Scientist: The target is conjugal transfer protein TraJ from Halomonadaceae.

Target sequence: MMGSQTRIRKQCIKVWVDKREKEEIEDNAKGCNHSASSFLRNLGMGYTPKSMIDHKAVGDLMQLNGDLGRLGGLLKMLLSNQEDFVGHEDKMVEVSSLLNGLNDLRNEIREKVGAI

Starting binder: SKKETEEERKKRIRKFIGNFKFTIKLLKKVKAMLEKLIKLRANGKKSVADLKKEVKVIENYIGAFKQNLKEAEAEL

Folding the sequences together gives this model.
């Protein structure tokens, strides 16, 4: 019961470990705020624990930047359909202000990514 | 090779923390506005499916950035 889709990744690599090895792997993963599975997968893909944190943060920011662009397009389309706002002109102003805030956030994301 | 100092590391992590907090705040504002727009369109008997999809996307980002914030604070 891990949400509406039980498992995104459907392939498995088995690693047999003893008790001490399991505890050490789990402790190292906990130190990076990752599950043992995620930790091992990322290390196997060539990421270091430190670079995994920075890489994940950049990836999350880049995905958000793309989705904010799509949301901005949707909001612009809604603003062009003025029948939605008849008698609710204050909401048009709120949406326009939100678009400015989205642009500011996207600029900050680009700056953060460019500094890396 | 050049190594990051402890002060440089903390400055970098604090920048990430600040960005995550700002992002979460803005995403909560985005969610609230989308919910207002959903009510407005539903009252007009218009489709809200696209807006509800965007609310879900925003909720997922809020969760993800809350986790990023927790991880960054643990590094400090």
């Amino acid at each position: 019961m891990m949400g509406s889709q039980t498992r995104i990744r459907k392939q498995c690599i088995k690693v047999w470990v003893d008790k001490r090895e399991k505890e050490e792997i789990e402790d190292n993963a906990k130190g990076c705020n990752h599950s043992a599975s995620s930790f091992l997968r990322n290390l196997g893909m060539g990421y270091t624990p430190k670079s995994m944190i920075d890489h994940k943060a950049v990836g999350d920011l880049m995905q958000l930047n793309g989705d904010l662009g799509r949301l901005g397009g949707l909001l612009k389309m809604l603003l062009s359909n003025q029948e939605d706002f008849v008698g609710h002109e204050d909401k048009m102003v709120e949406v326009s202000s939100l678009l400015n805030g989205l642009n500011d956030l996207r600029n900050e994301i680009r700056e953060k990514v460019g500094a890396i | 090779s050049k190594k990051e100092t402890e002060e440089e590391r903390k400055k970098r992590i604090r920048k990430f923390i600040g960005n995550f907090k700002f992002t979460i705040k803005l995403l909560k504002k985005v969610k609230a506005m989308l919910e207002k727009l959903i009510k407005l369109r539903a009252n007009g008997k218009k489709s809200v499916a696209d807006l509800k999809k965007e609310v879900k996307v925003i909720e997922n980002y809020i969760g993800a950035f809350k986790q990023n914030l927790k991880e960054a604070e643990a590094e400090l």

All structures and binding outcomes here are computed predictions, with no measurements behind them.

What happens with R to D at position 12 and E to I at position 54 of the binder?

Colleague: That mutant is predicted to weaken binding greatly. In the parent, R12 forms a salt bridge with target D54, while E54 pairs with target R70 and rests against L71 and L74. The mutant cannot be placed reliably, plausibly because both charge pairs are gone.

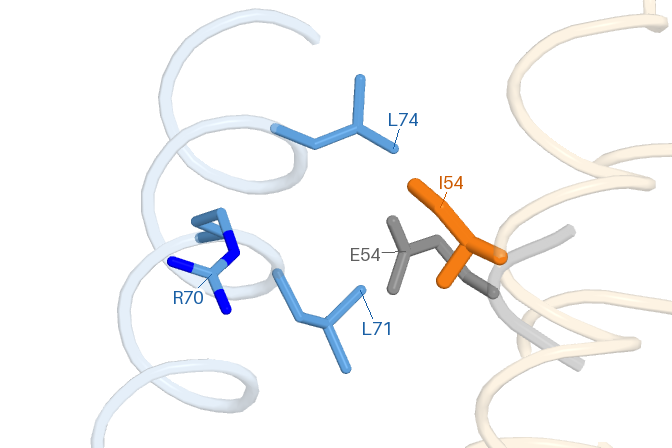
E to I at position 54 beside target R70, L71 and L74, with the old side chain gray, the new one orange and target residues blue. Dashes in these pictures mark polar contacts in a single prediction; the text counts only contacts that most of the models share.

Scientist: And M to S at position 33 with L to K at position 37?

Colleague: Predicted binding weakens sharply, leaving no trustworthy model of the complex. Binder M33 and L37 together cover target F85, E94, V95 and L98. A small polar residue and a charged one probably suit that largely nonpolar patch poorly.

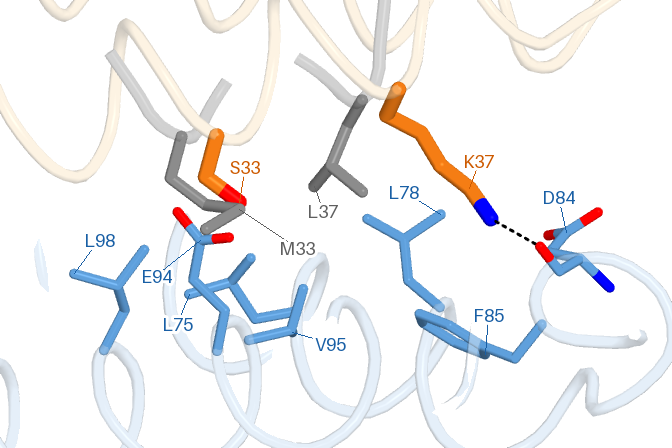
M to S at position 33 and L to K at position 37, near target F85, E94, V95 and L98.

Scientist: What about E to V at position 54 and F to D at position 65?

Colleague: Binding is again predicted to be much weaker. Valine cannot pair with target R70, and aspartate replaces a ring lying against target D60, L61 and L64. Repulsion from D60 is possible, though the mutant's placement is uncertain.

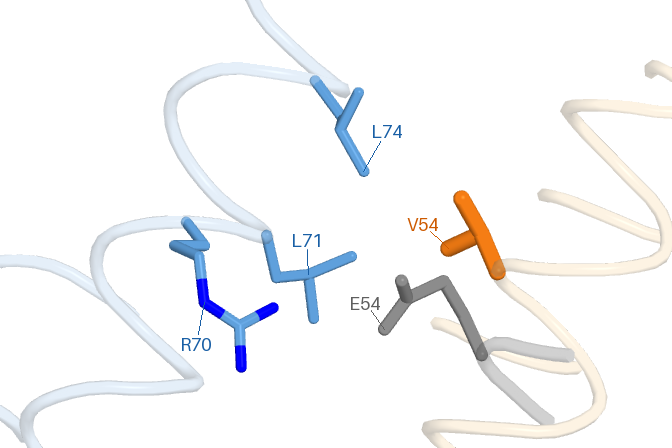
E to V at position 54, with target R70, L71 and L74.

Scientist: K to Q at position 15, plus E to Y at position 71?

Colleague: Predicted binding hardly changes. Position 15 loses a faint contact with target K112, and position 71 grazes target I53 instead of K56. Both seem peripheral, and the parent stays.

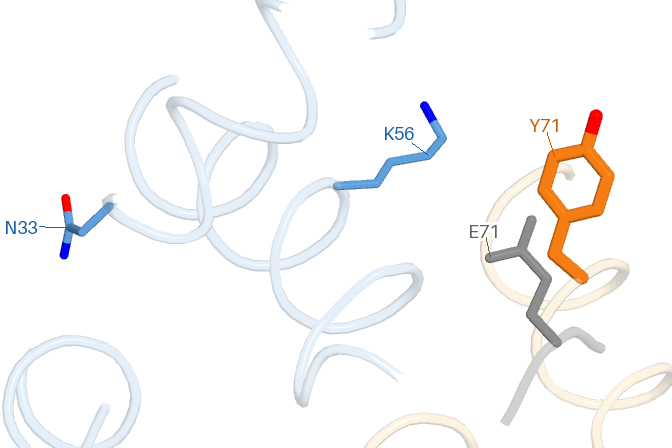
E to Y at position 71, with target N33 and K56.

Scientist: How do F to Q at position 16 and L to Q at position 26 fare?

Colleague: They leave predicted binding about level, so neither is kept. Position 16 gives up target A57 and only brushes I53, but Q26 lies against target L105 as leucine does. Elsewhere, gains in packing may offset losses.

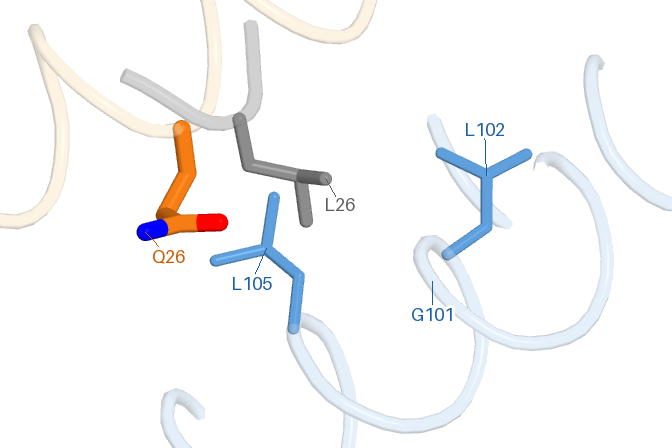
L to Q at position 26, with target G101, L102 and L105.

Scientist: And L to I at position 26 with E to I at position 54?

Colleague: This pair is predicted to weaken binding severely, and no dependable arrangement emerges. The change beside target L105 is conservative, so I suspect the lost salt bridge to target R70, though neither mutation is tested alone.

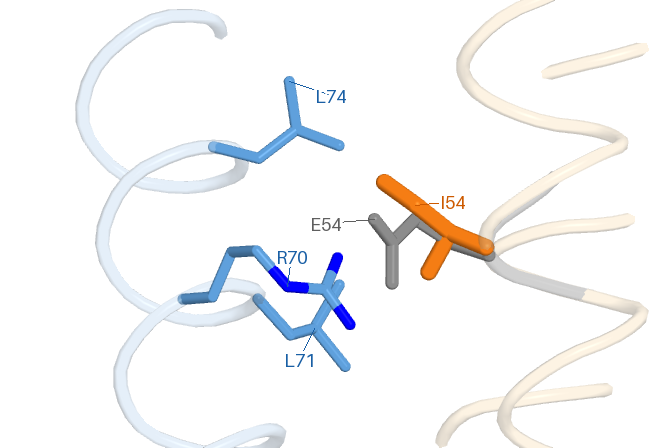
E to I at position 54, overlaid on the parent's pose beside target R70, L71 and L74.

Scientist: What of V to K at position 57 and Y to M at position 61?

Colleague: Weaker binding is predicted, without a reliable placement. Binder Y61 nestles against target Q63, L64 and D67, hydrogen bonding to D67 and the nearby backbone. Methionine lacks its ring and hydroxyl. Binder V57 only skims target D67 and R70, so its part is unclear.

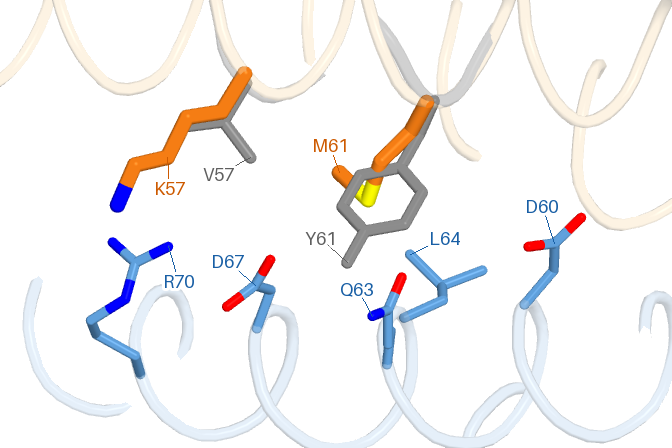
V to K at position 57 and Y to M at position 61, overlaid on the parent's pose near target Q63, L64, D67 and R70.

Scientist: F to L at position 20, together with E to Q at position 54?

Colleague: Those are predicted to weaken binding. Binder L20 no longer reaches target A57. Q54 still meets target L71 but loses L74 and the R70 salt bridge, suggesting that glutamate's shape without its charge is not enough.

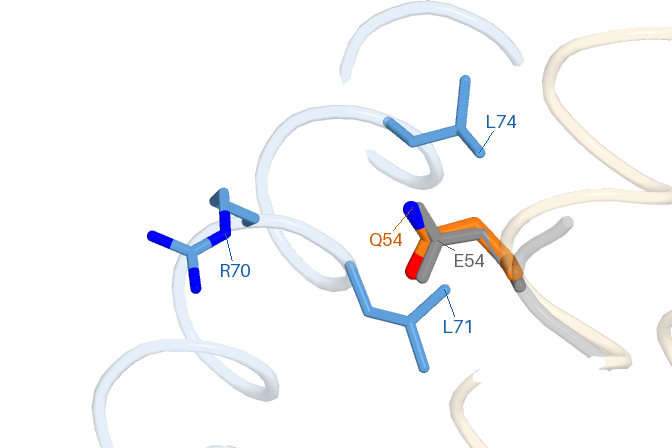
E to Q at position 54, with target R70, L71 and L74.

Scientist: What about G to K at position 44 and A to I at position 64?

Colleague: This mutant is predicted to strengthen binding and becomes the parent. Neither old residue holds a lasting contact, whereas K44 reaches target D84 and I64 meets target D60. Binder L51 also gains target L78. The longer side chains probably extend the interface, with lysine suiting its acidic neighbour.

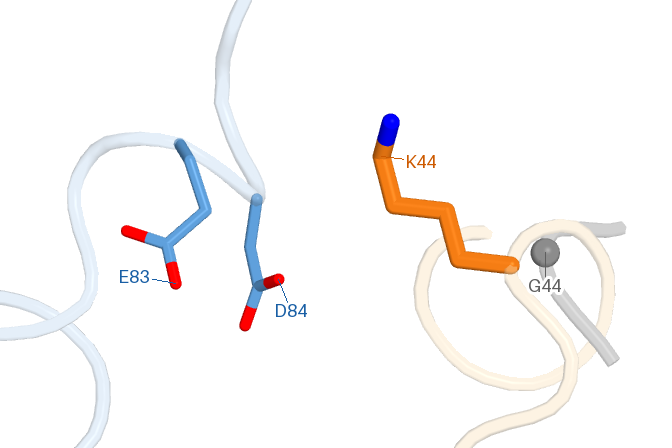
G to K at position 44, with target E83 and D84.

Scientist: And M to R at position 33 with R to F at position 41?

Colleague: Predicted binding strengthens, and both carry forward. Binder R33 keeps contact with target L98 while adding a salt bridge to E94 and a hydrogen bond to S97. Binder F41 gives up the bridge to target D84 but settles among L78, F85, K91 and V95. Each seems well matched to its surroundings, though their contributions cannot be separated.

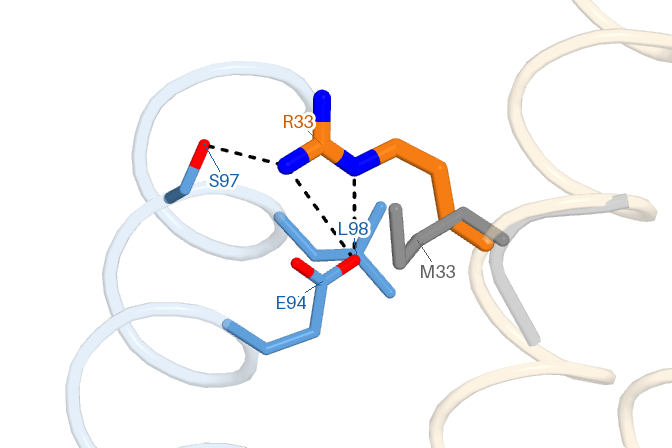
M to R at position 33 near target E94, S97 and L98, with the old binder overlaid on the new pose.

Scientist: How about D to F at position 50 and I to Y at position 64?

Colleague: They are predicted to weaken binding greatly. Binder D50 rests on target L74, whereas F50 merely grazes M77. Y64 adds hydrogen bonds to target K56 and D60, yet the binder's first helix loses contacts with target D54, A57 and I116. The bulky rings may shift the whole binder.

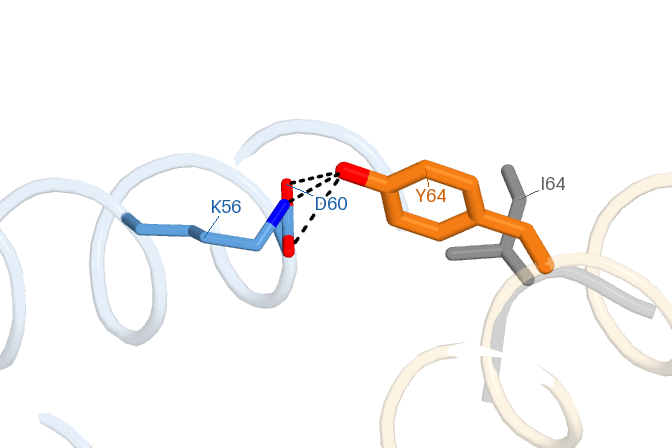
I to Y at position 64 near target K56 and D60, with the old binder overlaid on the new pose.

Scientist: D to V at position 50, plus L to S at position 51?

Colleague: The prediction is weaker binding. Valine preserves the contact with target L74, but serine loses leucine's hold on target L78. That missing nonpolar contact is a possible cause.

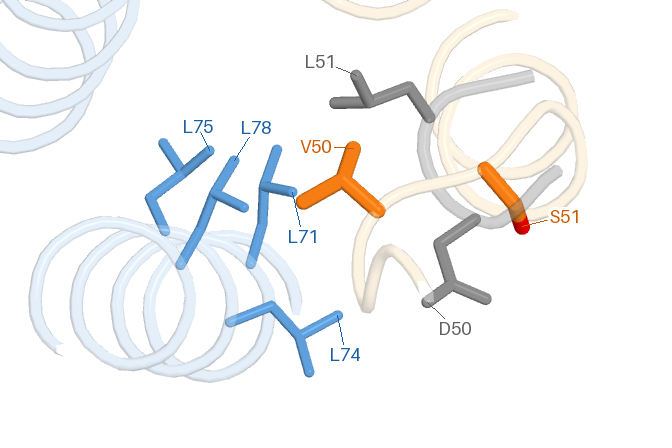
D to V at position 50 and L to S at position 51, with target L71, L74, L75 and L78.

Scientist: What of N to I at position 19 and L to Q at position 26?

Colleague: Together they are predicted to strengthen binding, giving a new parent. Position 19 trades a hydrogen bond to target K112 for broader packing against L61, K112 and I116. Q26 retains target L105, which binder F22 also regains, although contacts with target L74 and L78 slip elsewhere. Isoleucine's nonpolar reach may explain the gain, but no mutant isolates it.

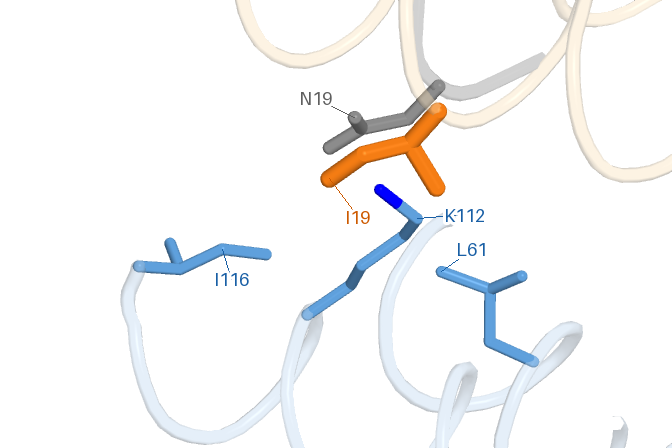
N to I at position 19, with target L61, K112 and I116.

Scientist: And F to I at both positions 16 and 65?

Colleague: Predicted binding is essentially unchanged, so the parent stays. Binder I16 keeps target D54 but loses A57 and I116, while I65 only brushes target L61 and L64. New contacts, including a salt bridge from binder E71 to target K56, may compensate.

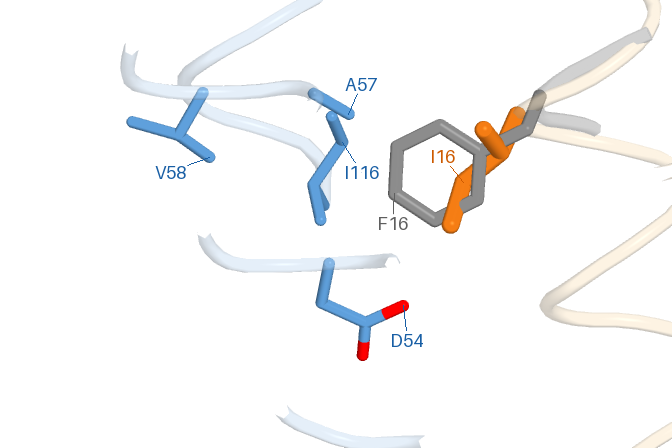
F to I at position 16, with target D54, A57, V58 and I116.

Scientist: E to F at position 4, with I to R at position 58?

Colleague: Little difference in binding is predicted, and neither is kept. Position 4 swaps its salt bridge with target K50 for packing. Position 58, previously just grazing target L68, pairs with target D67 but sits near the positive R70. Binder Y61 also loses its hydrogen bond to D67, so the effects may cancel.

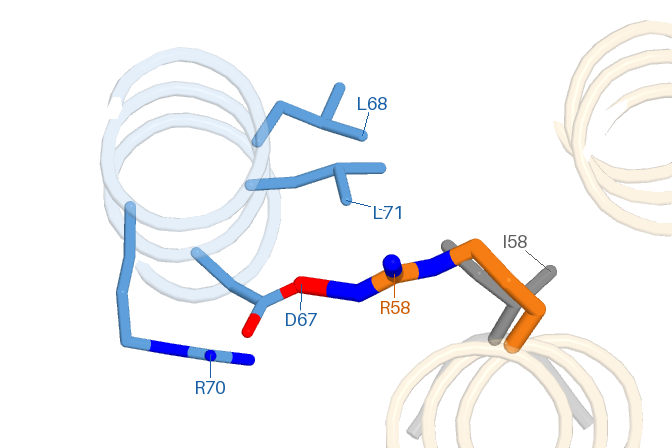
I to R at position 58, with target D67, L68, R70 and L71.

Scientist: What about L to K at position 37 and F to Y at position 65?

Colleague: Much weaker binding is predicted. Binder K37 gains a salt bridge to target E94 but loses V95, and its neighbours R33 and K36 lose some packing. Y65 keeps the ring's contacts and adds hydrogen bonds to the backbone of target D60 and L61. Both mutants containing K37 fare badly, which points toward the lysine without clearing the tyrosine.

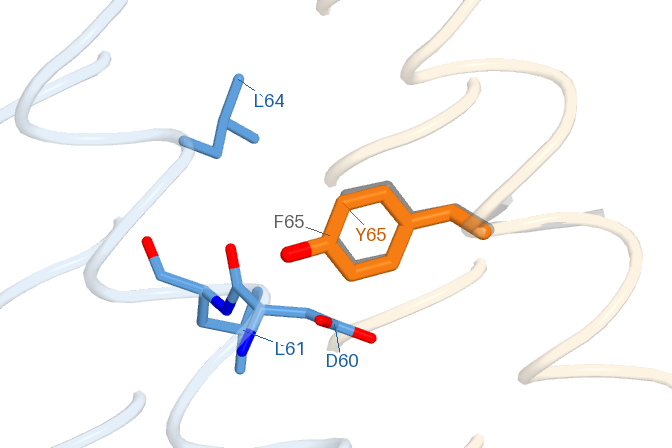
F to Y at position 65, with target D60, L61 and L64.

Scientist: Which design comes out best overall?

Colleague: The one carrying I19, Q26, R33, F41, K44 and I64. It is predicted to bind far better than the start, with a confidently modelled interface.

Final binder: SKKETEEERKKRIRKFIGIFKFTIKQLKKVKARLEKLIKLFANKKKSVADLKKEVKVIENYIGIFKQNLKEAEAEL

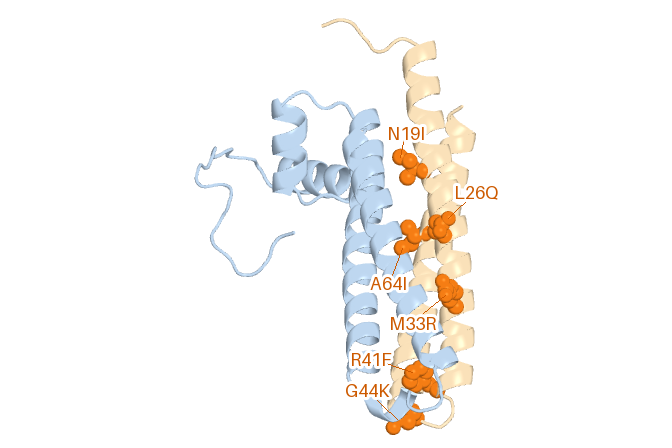
The final complex, with the target pale blue, the binder pale orange and side chains that differ from the start as orange spheres.

Scientist: So what does this target want from a binder?

Colleague: The predictions favor nonpolar side chains along its leucine-rich helices, flanked by matching charges. Since mutations come in pairs, individual preferences are inferences. On the binder's first helix, they favor I19 against target L61 and I116, L37 against target V95, and an aromatic F41 among target L78, F85 and V95. Binder R33 and the loop residue K44 offer positive charges to target E94 and D84.

On the second helix, they favor an acidic E54 facing target R70, Y61 both packing and hydrogen bonding around target Q63 and D67, and nonpolar residues at 64 and 65 beside target D60. Binder positions 4, 15, 16, 26, 58 and 71 appear more tolerant.

The predictions argue against removing the charge at binder position 54, introducing lysine at 37 or aspartate at 65, and placing large rings at 50 and 64 together. An extra hydrogen bond or salt bridge may not pay when the surrounding packing suffers.